# Shaping an antibody against S-adenosylmethionine decarboxylase proenzyme

The target is S-adenosylmethionine decarboxylase proenzyme from *Salibacterium*.

Target sequence: MEYTTEGTHDIADFWGCSFSLLNDEHQLTTYIKEAAAKAGADVLSVQSHHFDPQGVTVLAMLSESHMSIHTYPEKGFCGIDCYTCGASIDSGAAVAHLKACLAPSGIQRRLLNRGTGDIVESEGVS

Starting antibody Fv, with heavy (HC) and light (LC) chains each numbered sequentially: VH: EVQLVESGGGVVQPGRSLRLSCAASEFDFEDSQMHWVRQAPGKGLEWVALIGGTEGAKYYADSVKGRFTISRDNSKNTLYLQMNSLRAEDTAVYYCARRVVVIGEDVINYLVWGQGTTVTVSS VL: EIVMTQSPAFMSATPGDKVNISCKASQDIKFLVNWYQQKPGEAAIFIIQEATKLHPGISPRFSGSGYGTDFTLTINNIESEDAAYYFCLQYYDQVYTFGGGTKVEIK

A model of the two together, with the target as the first chain:
Amino acid sequence: MEYTTEGTHDIADFWGCSFSLLNDEHQLTTYIKEAAAKAGADVLSVQSHHFDPQGVTVLAMLSESHMSIHTYPEKGFCGIDCYTCGASIDSGAAVAHLKACLAPSGIQRRLLNRGTGDIVESEGVS
Amino acid sequence: EVQLVESGGGVVQPGRSLRLSCAASEFDFEDSQMHWVRQAPGKGLEWVALIGGTEGAKYYADSVKGRFTISRDNSKNTLYLQMNSLRAEDTAVYYCARRVVVIGEDVINYLVWGQGTTVTVSS
Amino acid sequence: EIVMTQSPAFMSATPGDKVNISCKASQDIKFLVNWYQQKPGEAAIFIIQEATKLHPGISPRFSGSGYGTDFTLTINNIESEDAAYYFCLQYYDQVYTFGGGTKVEIK
């Protein structure tokens, strides 16, 4: 069995989410755990923080990398990233779950392939 | 320029069902958060429901929860409202609306609506 | 649901008047209030964002103020074309709610 350095980095910006959802540390932690499960990823640990006066960061350590969300409730914005190294991990399913949960009005998403000698953007993700 | 066109309104008896449609154009419907808003004759606006982009989360006003279902067909750029167990108080003009988010120095966030379709619930 | 209590329900104004419309939320909603104008027979249009920010293309005679629970829409030097229903809308929560509306007539 050979190990590779290949990985997929799925990054997404969500706009137009509600203040109440983006400021709910407990609910966001639940959503990210569900998203990881939808991707087929094992969650090893989760760390989260609620900022004063608002804003949440959730970091999920996965068996083969991480997933995170950072929120700006006052802007209706959150930044999401999912870095995975396993061929069986579907980061698109994780992002789709978070999209279903957070009901954004606008999304920017990029899928990057890493560890092959260059960082290469995949086409046609949404 | 008209971006949202509602249809399916009419006169129905209490307890019956009706399905409203909203044809969308000139924007990326699949990624847009869509809403239904209604206005009873001589009354103010009442928010009814929303659905997130693609097949996202659905939220309903308490007044319609359990009776109305919001849905979308992205292949047809169409928003739906299935209205079951209609009551006289559901009589209103029903507006389809989309949430516009404009990203710049400030983030601008508002609803834009169509012209509406009239639903009358009476004997 | 967050209740938005809007007052007055009705007012009559004379051209040139300054008009204030109040909207009060049942809980702290920060600045997450928009204001809409609905002229007879028309769809509502957006006039104020985030309690205070005038939408581009809207007359600077309109202004908004407030934070937390108390919000005000102000119309300075009111004109005949301003006769309309005015509504506040909270979008703090996923379930939106409108104020009851204020009908403004011009003599």

Every structure and every effect on binding described here is a computer prediction, with nothing measured.

## The H2 and L3 loops

HC G52E replaces a glycine that only grazes target Ala103. Is it predicted to improve binding or spoil it?

It spoils it badly, and no reliable binding pose emerges. There is probably too little room here for a long, charged side chain.

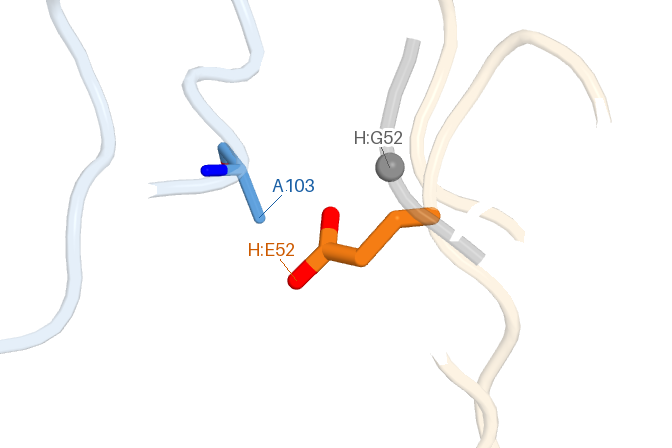
HC G52E near target Ala103, with the old side chain gray, the new one orange and target residues blue. Dashes in these pictures mark polar contacts in a single prediction; the discussion ignores those that don't recur across predictions.

LC Tyr92 rests against target Phe19 and Ser20 and hydrogen-bonds to them through its backbone, while LC Asp93 bonds to Ser20. True or false: LC Y92F + D93A strengthens predicted binding?

False: it becomes much weaker, with no convincing pose. Alanine cannot supply aspartate's side-chain hydrogen bond, though the missing tyrosine hydroxyl could also matter.

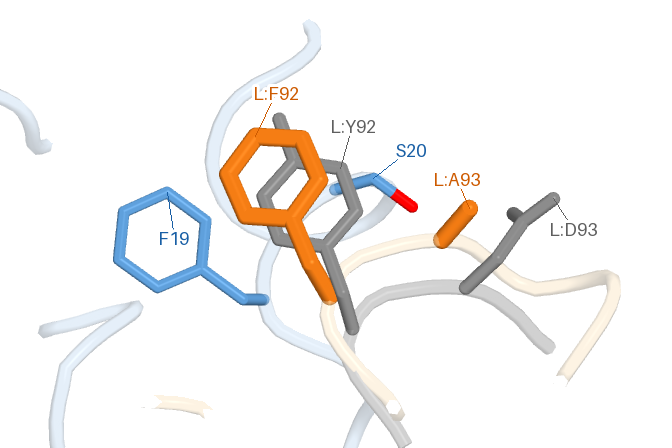
LC Y92F + D93A with target Phe19 and Ser20.

HC V101H + LC Y92T alters that tyrosine along with a valine that leans on target Ser105. How does its predicted affinity compare with the starting design's?

It falls far short, and the complex becomes uncertain. Threonine may cover Phe19 poorly, or histidine may crowd the valine's place.

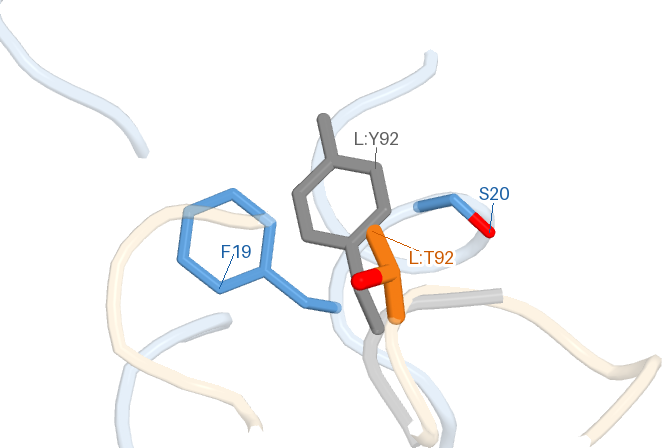
LC Y92T, overlaid on the earlier pose, with target Phe19 and Ser20.

HC Thr54 hydrogen-bonds to target Lys99. Is the antibody expected to bind worse after HC T54D?

No, it binds far better in the prediction, and this mutant becomes the current lead. Asp54 sits against Lys99, while HC Gln33 and Arg99 gain backbone hydrogen bonds to target Ser105. A negative charge beside the positive lysine is the likely benefit.

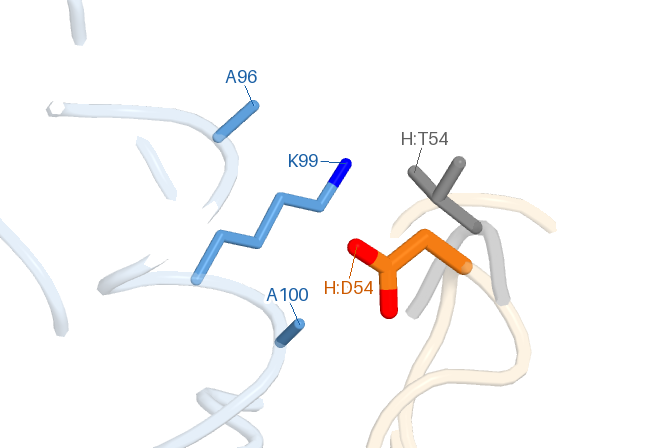
HC T54D with target Ala96, Lys99 and Ala100.

## The H3 and L1 loops

HC Asn109 just brushes target Gly16, and LC Phe31 lies against target Glu74. Is HC N109Q + LC F31Y a predicted gain or loss?

Seemingly a gain, and both changes carry forward. Gln109 hydrogen-bonds to the backbone of target Lys75, and Tyr31 to that of Glu74. HC Asp106 also forms a salt bridge with Lys75, and HC Val101 meets target Trp15, although HC Arg99 lets go of Gly16. Glutamine's extra reach and tyrosine's hydroxyl both plausibly suit this loop's exposed backbone, but their effects cannot be separated.

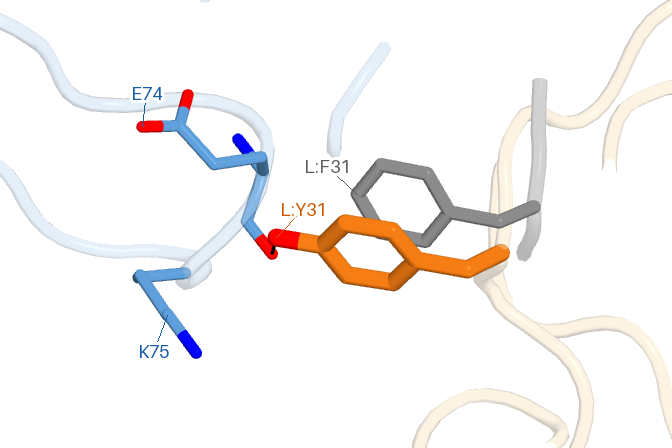
LC F31Y with target Glu74 and Lys75.

HC Arg99 rests on target Ser105 and bonds to it through its backbone, while LC Leu32 presses on target Phe19. Does HC R99T + LC L32Y help or harm modelled binding?

It does severe harm, leaving no dependable pose. Threonine may leave a gap at Ser105, or tyrosine may be too bulky beside Phe19.

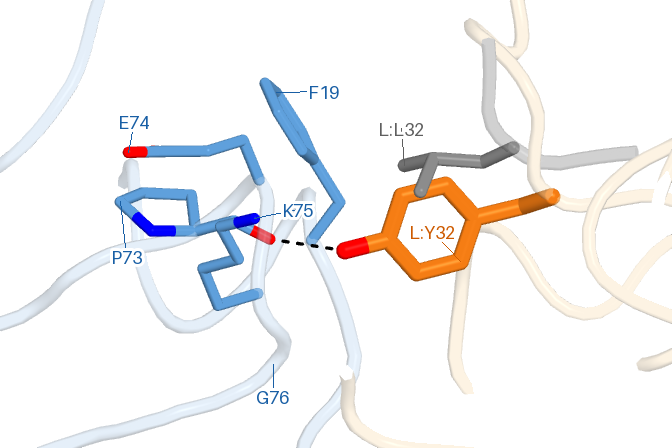
LC L32Y with target Phe19 and Pro73 through Gly76.

LC K30D + D93L replaces a lysine lying against target Phe19 and the aspartate that bonds to target Ser20. Is it true that this tightens predicted binding?

No, it weakens greatly, and the antibody finds no clear position. Aspartate lacks lysine's long hydrocarbon stem for covering a ring, and leucine's side chain cannot hydrogen-bond. Either could be responsible.

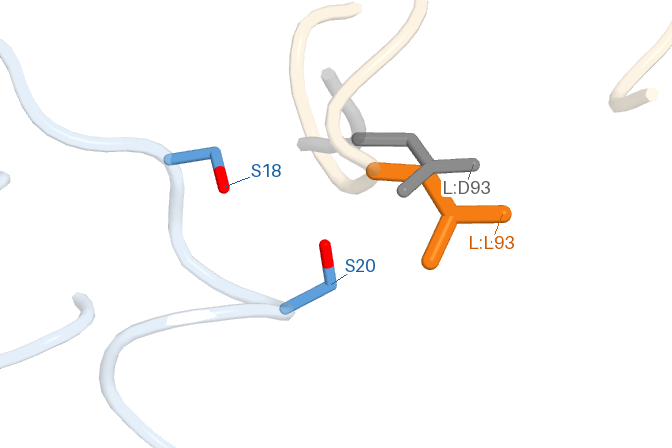
LC D93L, overlaid on the earlier pose, with target Ser18 and Ser20.

HC Ala57 pairs backbone to backbone with target Ala100, and LC Lys30 flanks Phe19. How does HC A57V + LC K30G compare with the current lead in expected affinity?

It trails by a wide margin, without a trustworthy pose. Branched valine might obstruct the close backbone approach, while glycine leaves no side chain to meet Phe19.

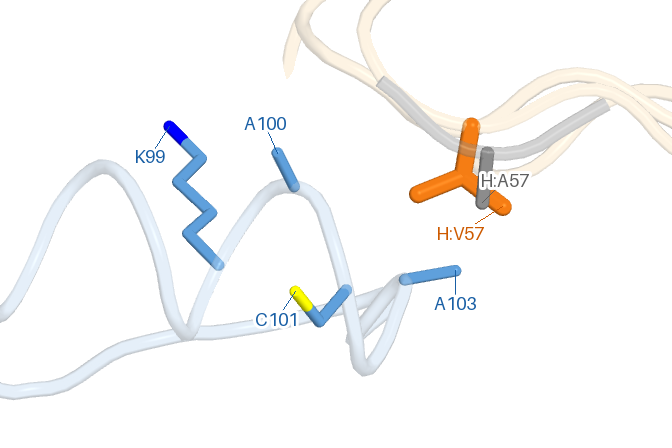
HC A57V with target Lys99, Ala100, Cys101 and Ala103.

## Around the target's Ser105 strand

HC R99F + LC Y96L swaps the arginine on target Ser105 and a tyrosine with no lasting target contact. Does predicted binding suffer?

No, it improves, and this mutant takes over as the current lead. Phe99 keeps the backbone bond to Ser105 and lies against both that serine and target Gly16. HC Val107 also reaches target Lys75. A flat ring may fit these small residues well, and arginine's charge appears dispensable. Leu96 makes no steady contact, but it could contribute indirectly.

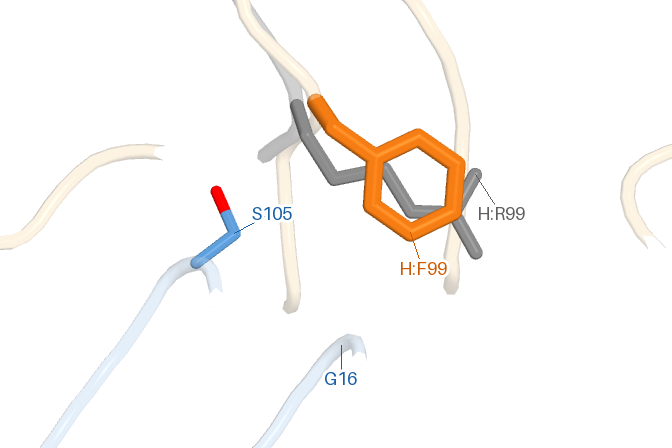
HC R99F with target Gly16 and Ser105.

HC Asp31 forms a salt bridge with target Lys99, pairs with the backbone of Gly106 and touches Ile107. HC Gly53 barely reaches that lysine. Is HC D31E + G53F a computed gain or loss?

It looks like a loss. Phe53 settles against target Lys99, Pro104 and Ile107, but Glu31 keeps only its backbone bond, and HC Ala57 loses its bond to target Ala100. The added packing apparently fails to make up for the lost polar contacts.

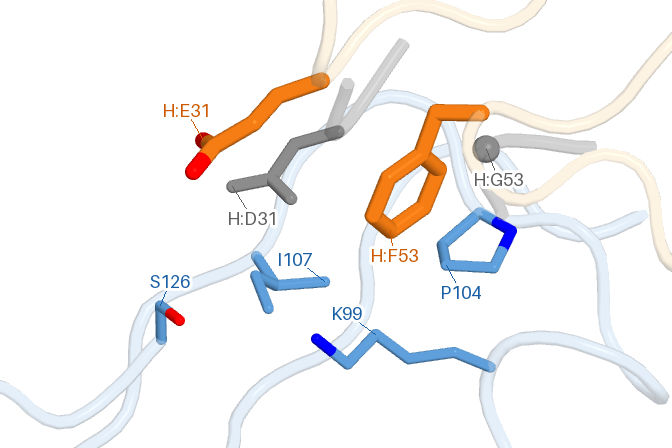
HC D31E + G53F with target Lys99, Pro104 and Ile107.

## The target's aromatic patches, Phe19 and Trp15

LC L32P changes only the leucine that presses on target Phe19. Does it make predicted binding better or worse?

Much worse, with no credible pose. Proline restricts the backbone and removes its hydrogen-bond donor, which may distort the L1 loop.

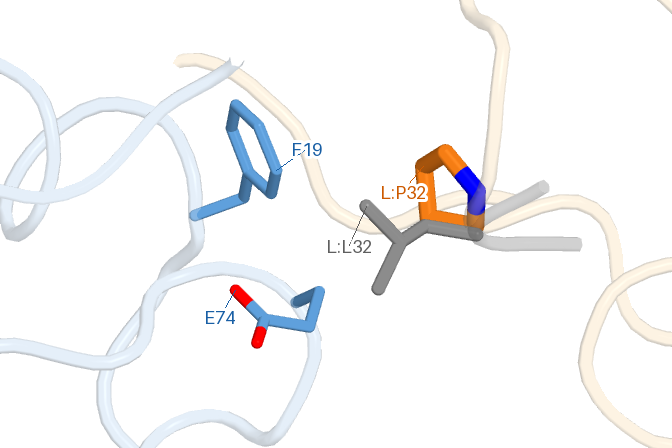
LC L32P, overlaid on the earlier pose, with target Phe19 and Glu74.

HC Val101 and Val107 both nestle against target Trp15, and Val107 also touches target Lys75. True or false: HC V101G + V107K strengthens modelled binding?

False: it drops sharply. Gly101 makes a backbone bond to target Ser105, but neither new residue packs against Trp15, and Lys107 has no stable partner. HC Asp31 and Gln33 lose hydrogen bonds too. Stripping hydrophobic cover from the tryptophan is a likely cause, perhaps worsened by a positive charge near Lys75.

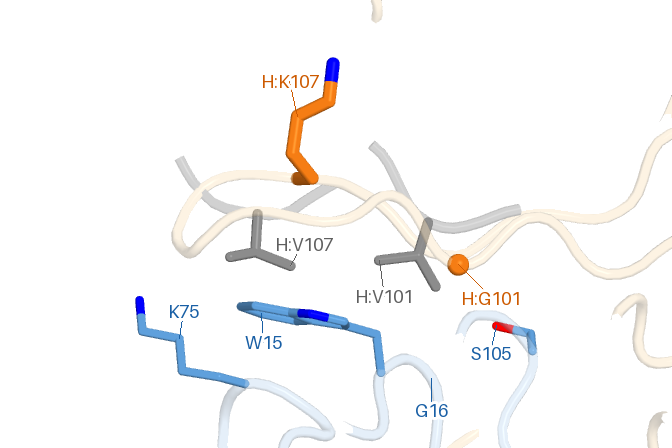
HC V101G + V107K with target Trp15, Gly16, Lys75 and Ser105.

LC Tyr31 now only skims target Glu74 and Lys75, while LC Asp93 still bonds to target Ser20. How does the predicted affinity of LC Y31Q + D93P compare with the current lead's?

It is far lower, and the pose is unresolved. Proline gives up the side-chain bond to Ser20 and may bend the L3 loop, though losing the Tyr31 ring could contribute.

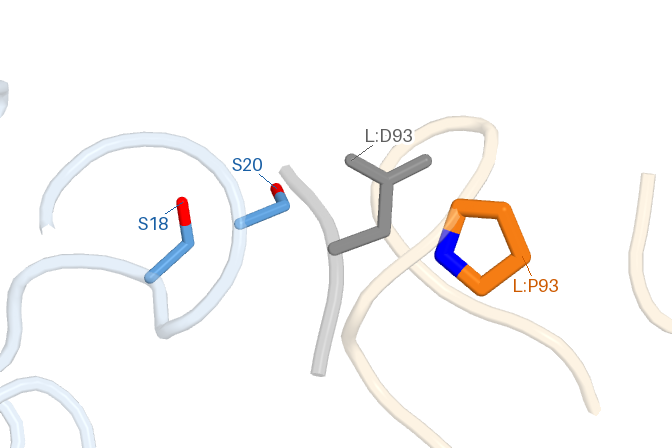
LC D93P, overlaid on the earlier pose, with target Ser18 and Ser20.

LC L32S puts a small polar residue in place of the leucine against target Phe19. Is the mutant expected to bind worse?

No, about the same, and the current lead stays. Ser32 hardly reaches Phe19, so leucine's packing seems dispensable. That suggests proline's problem is backbone shape rather than lost contact.

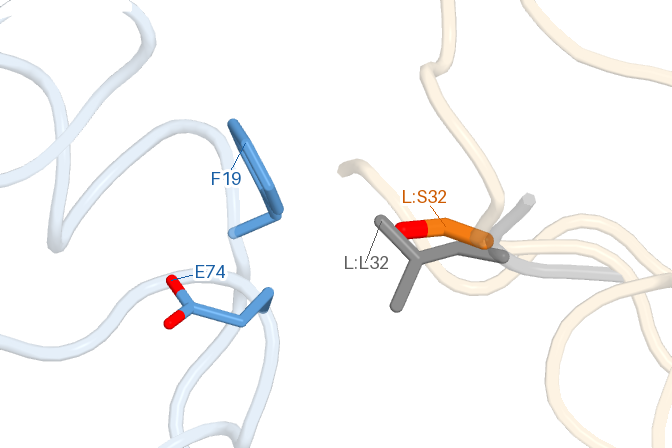
LC L32S with target Phe19 and Glu74.

## What the target wants

The best design carries HC T54D + R99F + N109Q and LC F31Y + Y96L. It has a confidently modelled interface and is predicted to bind far better than the starting antibody.

Final sequence: VH: EVQLVESGGGVVQPGRSLRLSCAASEFDFEDSQMHWVRQAPGKGLEWVALIGGDEGAKYYADSVKGRFTISRDNSKNTLYLQMNSLRAEDTAVYYCARFVVVIGEDVIQYLVWGQGTTVTVSS VL: EIVMTQSPAFMSATPGDKVNISCKASQDIKYLVNWYQQKPGEAAIFIIQEATKLHPGISPRFSGSGYGTDFTLTINNIESEDAAYYFCLQYYDQVLTFGGGTKVEIK

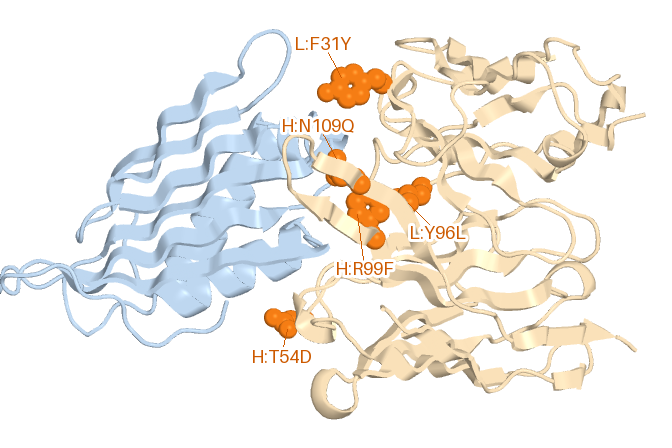
The final complex, with the target pale blue, the antibody pale orange and changed side chains as orange spheres.

The predictions favor short acidic side chains around target Lys99. HC Asp31 and Asp54 both form salt bridges with it in the final complex, and T54D is the only improvement traceable to a single change. Target Lys75 likewise pairs with acids, HC Asp106 and LC Glu50.

They also favor hydrophobic cover for target Trp15, from HC Val101, Ile103 and Val107, and a ring at HC 99 over target Gly16 and Ser105, where HC Gln33 adds hydrogen bonds. The bonds first made by HC Gln109 and LC Tyr31 do not persist, so their value is less certain.

At target Phe19 and Ser20, the predictions favor keeping LC Lys30 and Tyr92 for packing, and LC Asp93 and Gln94 for hydrogen bonding. Every mutant altering LC 30, 92 or 93 fares badly, though always with another change alongside. LC 32 accepts leucine or serine.

The clearest things to avoid are glutamate at HC 52 and proline at LC 32. More tentatively, the predictions discourage added bulk at HC 53 and 57, and any change that uncovers target Trp15.